User: What is the target, and where does the binder sit?
The target: MTSCSNSGSSGSEEVFLLNQLDKQPEFEGGYEQFILYISEEVKKAPEGTFDGIEDKVFIDFIIDKEGSVSHVSLKNPLPSGAAKELKSILEKCPAWAPGQMNGKPVASFQTLPIKF
The starting minibinder: QLVLVFFPLNSNSGEAFWELVDLAEEVAENPSEESKNKLLKFMEELKKKYSPSEVRIFRKNVIYVFKVYEKEREKRRQ

Predicted starting complex, target first:
């Protein structure tokens, strides 16, 4: 009886840069609609969330093989409330069409710049 | 407060991207031969370091800056 064995081949899924892909990931309506989504969610944030912030930030994230946004990471420190709100906005983002290599969906990396 | 959300980049270009944005904003706010030439020279430098696909994203973001600032001007005139 071997009920505790892990039989799966375990390895990190390869994450591609956008310039490595045969086909770019796509948001419905294009990148313009993605920018609009982020912009509108920032405006909808609770009053004061982004007040007094004048930072330029990069936010890294992955679009996985299923098109879901994951692994959201801020590259610049922000007050914790602002950081949490930005992460939430990206994590709740509608699914993308994933990037492709050789006709197959793959995970891909993106960096979102925002200037407050 | 003007918050700018940019087209995503395919790699971390760091300070180069923000310098590009600063130069584009200068052109948008104070167009002149000098400000335009500085932006053009910087774009030529970026072509030497970044792939064509990355440069296309940089250009999209410059155009986006120009569009946002044009809309801000129209608001002020109303």

Model: It is the C-terminal part of TonB from the Gram-negative bacterium Algoriphagus. The site includes the target's strand residues Lys56 to Phe58 and Phe109 to Lys115, and a helical face from Tyr31 to Val42. The binder's opening loop runs along the latter strand, with its first helix alongside. All structures here are computed, as is every judgement that binding rises, falls or holds.

User: The first step gives the binder leucine in place of Val3, isoleucine in place of Leu9 and methionine in place of Gly14. On the target, Val3 touches Phe116, Leu9 meets Phe58, Pro113 and Thr111's backbone, and Gly14 grazes Phe58. Is that favourable?

Model: Yes, predicted to be favourable, and this becomes the best design so far. Leu3 adds the target's Val42, Ile9 adds packing on Thr111, and Met14 reaches Phe58, Lys75 and Thr111. Fuller hydrophobic coverage probably helps, though no single mutation can be credited.

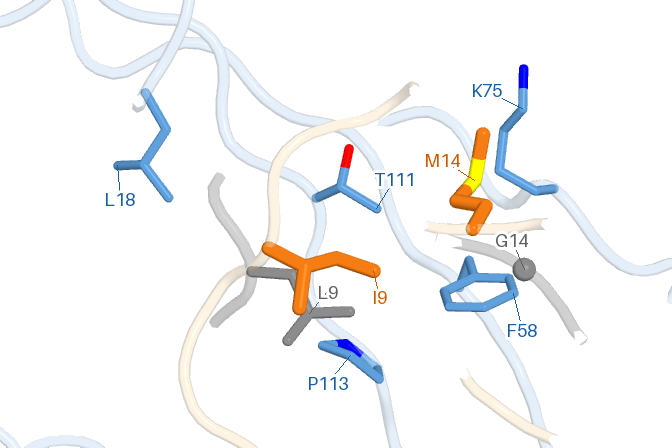
Isoleucine in place of Leu9 and methionine in place of Gly14 near the target's Phe58, Lys75, Thr111 and Pro113, with old side chains gray, new ones orange and target residues blue. In every panel, a dashed line is a polar contact in that particular model; a bond that most other predictions lack is treated as absent in the text.

User: Suppose the binder has asparagine in place of Leu3, tyrosine in place of Phe6 and methionine in place of Phe17. Leu3 covers the target's Val42 and Phe116, both rings touch Pro113, and Phe17 also meets Phe58. An upgrade?

Model: No, a large predicted downgrade. Tyr6 and Met17 keep that packing, but Asn3 trades its own for a backbone hydrogen bond to the target's Lys115. A polar group may suit that oily patch poorly.

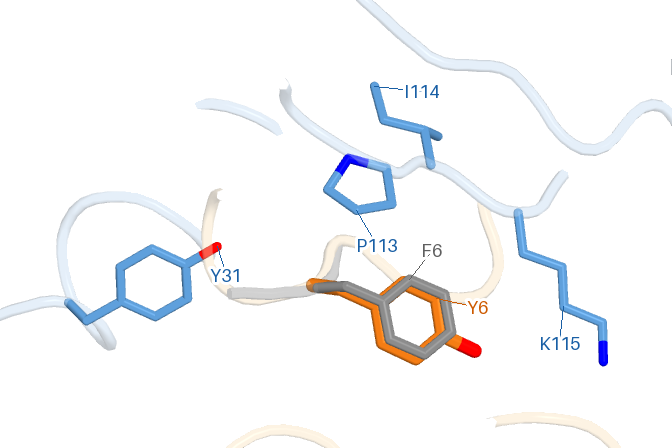
Tyrosine in place of Phe6, near the target's Tyr31, Pro113 and Lys115.

User: Does leucine in place of Phe17, with valine in place of Ile57, make a stronger partner? Phe17 rests on the target's Phe58 and Pro113; Ile57 only brushes its Leu18.

Model: No, a far weaker one is predicted. Leu17 keeps both neighbours, and Val57 has no lasting contact. Since Ile57 did little at the interface, I suspect the lost aromatic face.

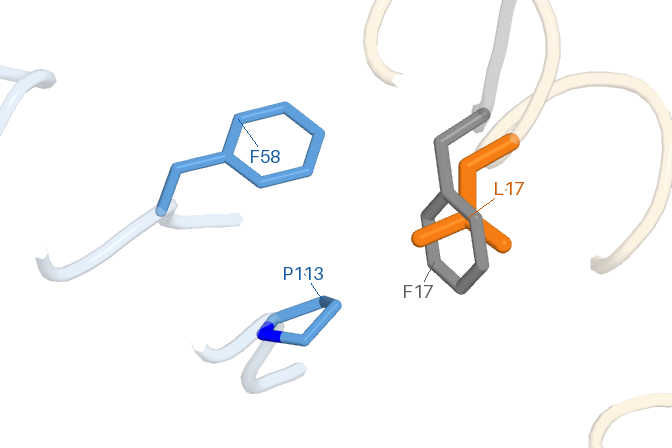
Leucine in place of Phe17, beside the target's Phe58 and Pro113.

User: Are methionine in place of Leu4 and lysine in place of Phe7 favourable? Leu4 packs and backbone-bonds with the target's Lys115, and Phe7 touches its Tyr31.

Model: Yes, the prediction is favourable, and both carry forward. The new residues keep the same partners, while the binder's Leu3 gains the target's Ser39 and its Val5 loses Ile114. These contacts don't explain the gain.

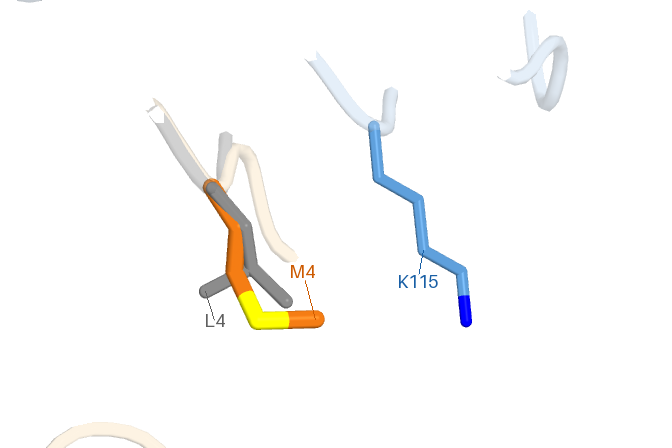
Methionine in place of Leu4, beside the target's Lys115.

User: Would tyrosine in place of Phe6, lysine in place of Ile9 and methionine in place of Tyr64 be an upgrade? They currently cover the target's Pro113, its Phe58, Thr111 and Pro113, and its Ile35, respectively.

Model: No, a large computed downgrade, with no reliable placement of the binder. Burying lysine's charge against a hydrophobic surface is one plausible cause.

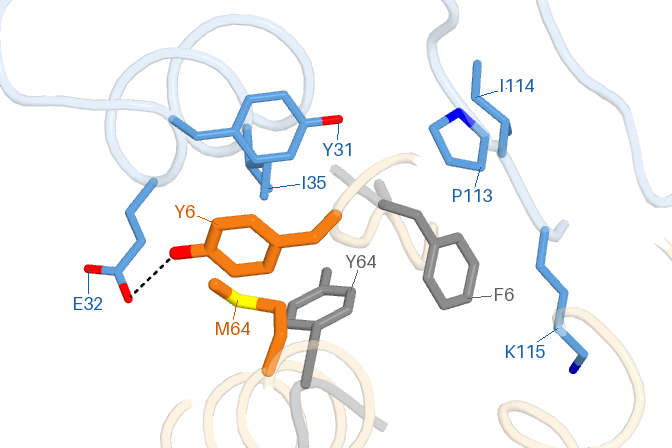
Tyrosine in place of Phe6 and methionine in place of Tyr64, with the target's Tyr31, Ile35 and Pro113.

User: Do leucine in place of Met4, threonine in place of Asn10 and glutamate in place of Met14 make a stronger partner? On the target, Met4 meets Lys115, Asn10 hydrogen-bonds to Asn19's backbone, and Met14 covers Phe58 and Thr111.

Model: No, an equivalent one is expected, so nothing carries forward. Leu4 keeps its contacts, and Thr10 loses the hydrogen bond. Glu14 forms a salt bridge with the target's Lys75 but sits near its Asp60, so attraction and repulsion may cancel.

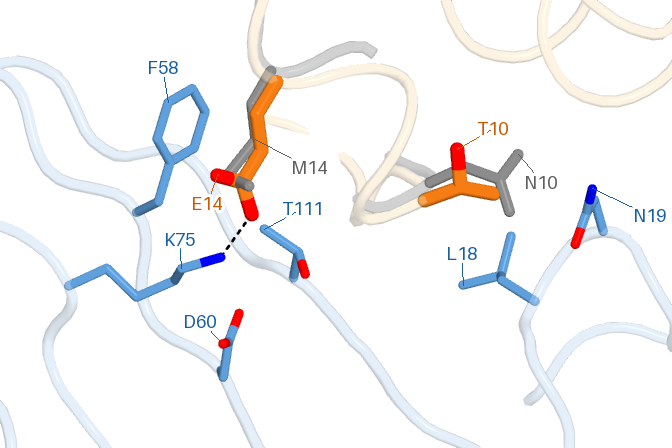
Glutamate in place of Met14 and threonine in place of Asn10, with the target's Asn19, Phe58, Asp60 and Lys75.

User: Are asparagine in place of Gln1, tyrosine in place of Met14 and arginine in place of Tyr64 favourable? Gln1 skims the target's Glu54 and Phe116, Met14 covers Phe58 and Thr111, and Tyr64 touches Ile35.

Model: No, unfavourable in the model. Tyr14 keeps its partners, while Asn1 only skims the target's Glu54, and Arg64 its Ile35 and Ser39. Binder residues 3, 8 and 10 also lose packing, so the cause is unclear.

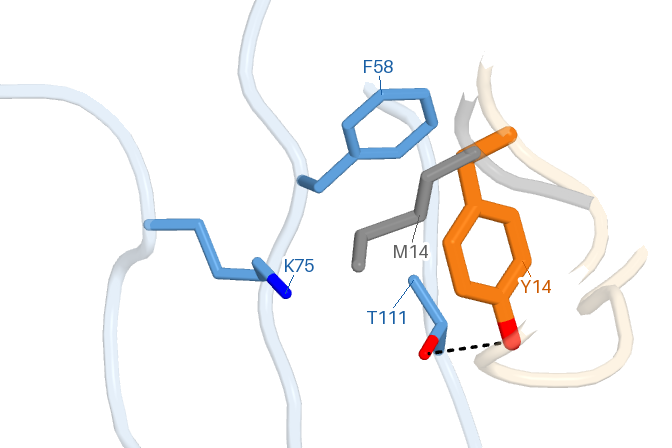
Tyrosine in place of Met14, near the target's Phe58, Lys75 and Thr111.

User: Suppose we take glutamate in place of Phe6, tyrosine in place of Phe17 and methionine in place of Tyr64, which now cover the target's Pro113, Phe58 and Ile35 between them. An upgrade?

Model: No, a steep predicted downgrade, without a trustworthy binding arrangement. A charge and a hydroxyl around the target's nonpolar Pro113 could both be costly, since burying them strips away water.

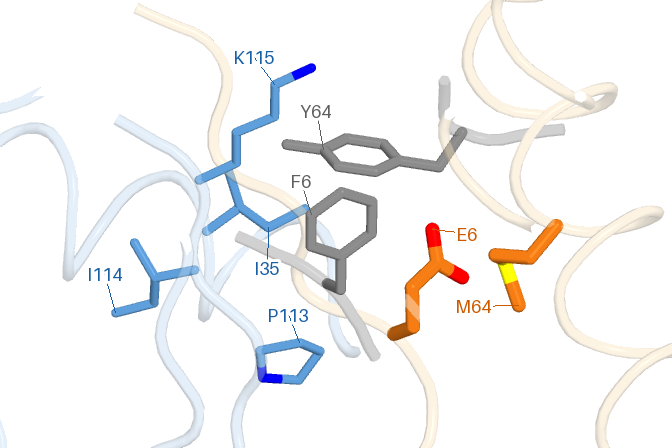
Glutamate in place of Phe6 and methionine in place of Tyr64, with the target's Ile35, Pro113 and Lys115.

User: Do glutamine in place of Leu3 and asparagine in place of Ile9 make a stronger partner? Leu3 touches the target's Ser39, Val42 and Phe116; Ile9 its Phe58, Thr111 and Pro113.

Model: No, a much weaker one is predicted, and its position is uncertain. Both mutations turn hydrophobic side chains into amides, probably loosening the loop's anchors.

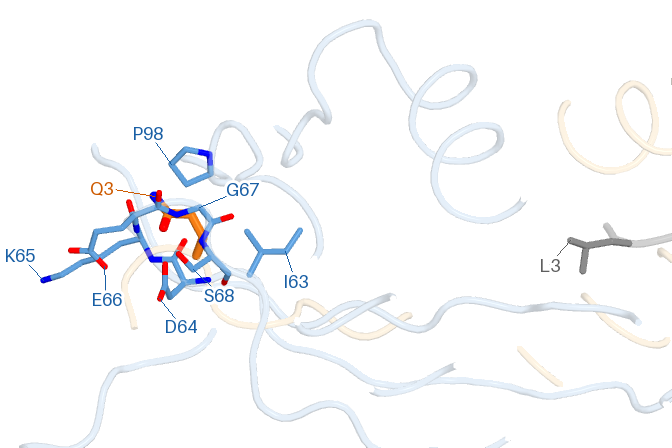
Glutamine in place of Leu3, with the variant laid onto the earlier design's pose and the target's Ile63 to Ser68 and Pro98 drawn.

User: Are isoleucine in place of Leu2, alanine in place of Lys7 and arginine in place of Asn10 favourable? On the target, Leu2 grazes Lys115 and Phe116, Lys7 touches Tyr31, and Asn10 bonds to Asn19's backbone.

Model: No, predicted to be unfavourable. Ile2 stays marginal, Ala7 adds a backbone hydrogen bond to the target's Tyr31, and Arg10 packs on Leu18 and Asn19, bonding to the latter. Nothing there accounts for the drop.

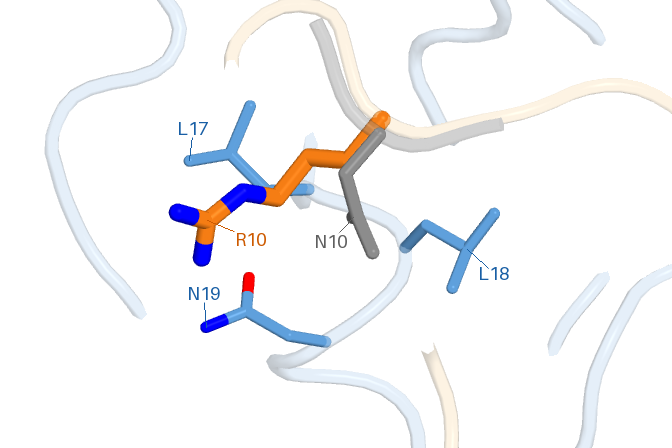
Arginine in place of Asn10, near the target's Leu17, Leu18 and Asn19.

User: Would valine in place of Leu3 and tyrosine in place of Phe6 be an upgrade? Leu3 spans the target's Ser39, Val42 and Phe116, and Phe6 lies on Pro113.

Model: No, a computed downgrade. Tyr6 keeps the target's Pro113 and gains a backbone bond to Tyr31, but Val3 reaches only Phe116. Valine may be too short, although tyrosine also appears in other losing variants.

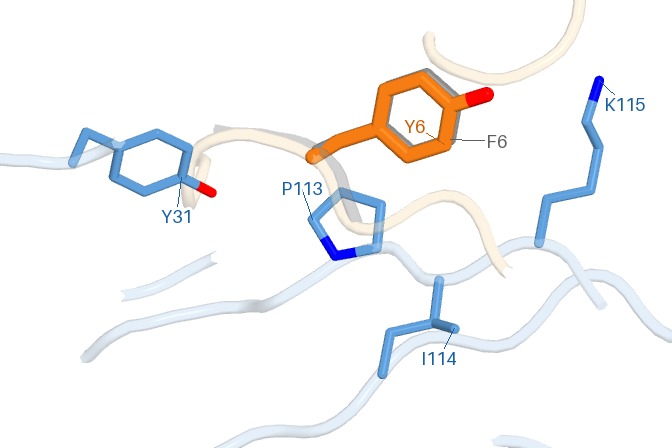
Tyrosine in place of Phe6, with the target's Tyr31, Pro113 and Ile114.

User: Do isoleucine in place of Lys7 and phenylalanine in place of Tyr64 make a stronger partner? The old residues touch the target's Tyr31 and Ile35, respectively.

Model: No, a comparable one is expected, and the best design so far stays. Ile7 keeps its partner, while Phe64 loses steady contact. Neither the charge nor that contact seems essential, though new packing by binder residues 5, 8 and 11 may compensate.

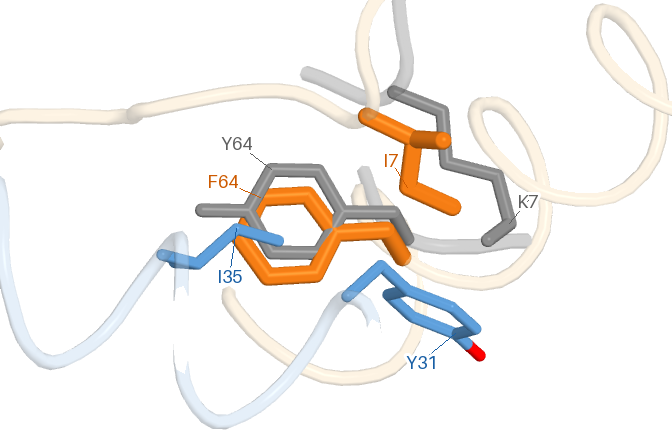
Isoleucine in place of Lys7 and phenylalanine in place of Tyr64, with the target's Tyr31 and Ile35.

User: Are isoleucine in place of Met4 and phenylalanine in place of Asn10 favourable? Met4 packs and backbone-bonds with the target's Lys115; Asn10 bonds to its Asn19.

Model: No, unfavourable by prediction. Ile4 keeps the backbone bond but loses the packing, perhaps because it branches closer to the backbone than methionine or leucine. Phe10 touches the target's Leu18 and Asn19 without hydrogen-bonding, and may share the blame.

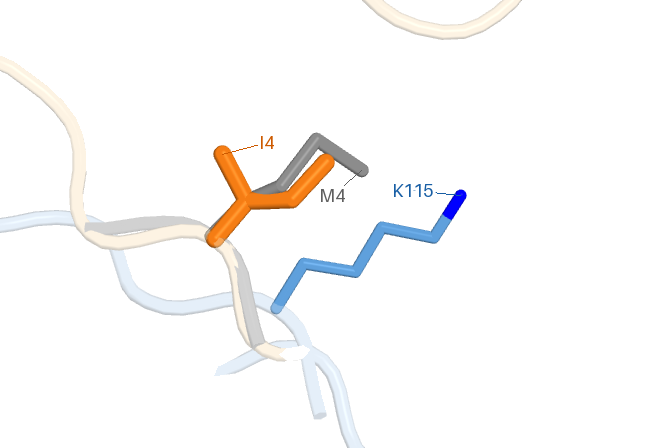
Isoleucine in place of Met4, beside the target's Lys115.

User: Would tyrosine in place of Trp18 and valine in place of Tyr64 be an upgrade? Trp18 spans the target's Lys56 to Phe58 and Pro113 to Lys115; Tyr64 touches Ile35.

Model: No, a predicted downgrade. Tyr18 keeps only the target's Lys56 and Phe58, and Val64 loses steady contact. Phe64 lost it too without evident harm, which points to tryptophan's broad ring bridging both strands.

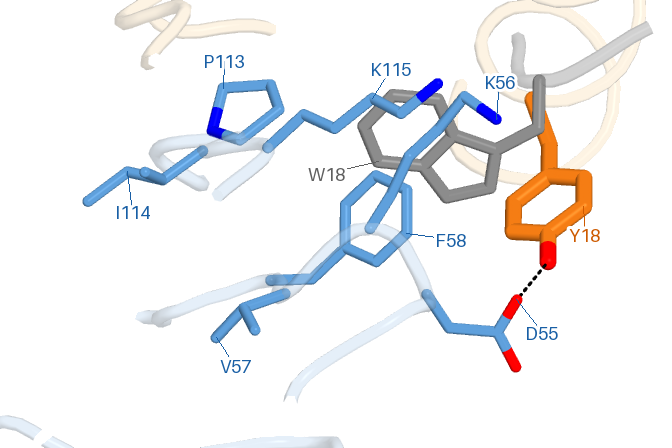
Tyrosine in place of Trp18, with the target's Lys56 to Phe58 and Pro113 to Lys115.

User: Do isoleucine in place of Leu2 and glutamine in place of Glu25 make a stronger partner? Leu2 grazes the target's Lys115 and Phe116, and Glu25 forms a salt bridge with that lysine.

Model: No, the modelled binding is about equal, so neither is kept. Ile2 remains peripheral, and Gln25 hardly reaches the lysine. The bridge seems to add little, perhaps because water competes for both charges.

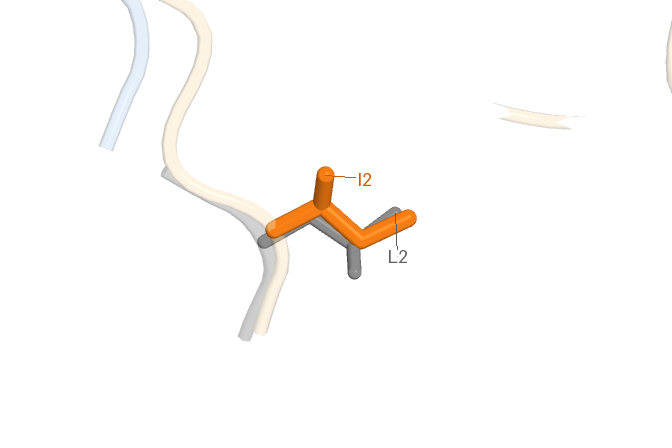
Isoleucine in place of Leu2, with no target residue near enough to draw.

User: Are lysine in place of Leu3, leucine in place of Phe6 and phenylalanine in place of Ile9 favourable? On the target, Leu3 covers Ser39, Val42 and Phe116, Phe6 covers Pro113, and Ile9 covers Phe58, Thr111 and Pro113.

Model: No, the prediction is strongly unfavourable. Lys3 exchanges the target's Ser39 and Val42 for Lys115, Leu6 keeps Pro113, and Phe9 stops packing on Thr111. The strand's backbone bonds survive, suggesting that they cannot make up for ill-fitting side chains.

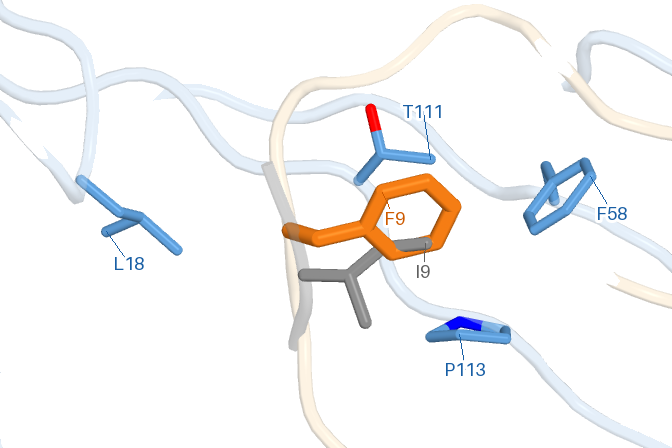
Phenylalanine in place of Ile9, near the target's Leu18, Phe58, Thr111 and Pro113.

User: Which design is best overall, and what does this target want?

Model: The design from step four, with Leu3, Met4, Lys7, Ile9 and Met14, has a confidently modelled interface and is predicted to bind better than the start: QLLMVFKPINSNSMEAFWELVDLAEEVAENPSEESKNKLLKFMEELKKKYSPSEVRIFRKNVIYVFKVYEKEREKRRQ

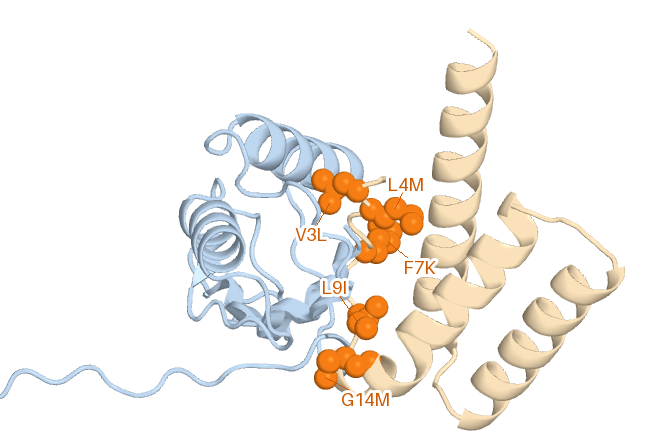
The final complex, with the target pale blue, the binder pale orange and side chains that differ from the start as orange spheres.

The predictions favour a loop whose positions 4, 6 and 9 pair with the target's backbone at Lys115, Pro113 and Thr111. They favour leucine at binder position 3, reaching the target's Val42 and Phe116, methionine or leucine at 4, and isoleucine at 9. The binder's Phe6, Phe17 and Trp18 supply aromatic faces around the target's Pro113, the latter two also covering Phe58.

Binder positions 2, 7, 14 and 25 appear more tolerant. The predictions argue against polar or charged side chains at 3, 6 and 9, smaller ones at 17 and 18, and bulky ones at 10, though every mutation came with others, so these preferences are inferences.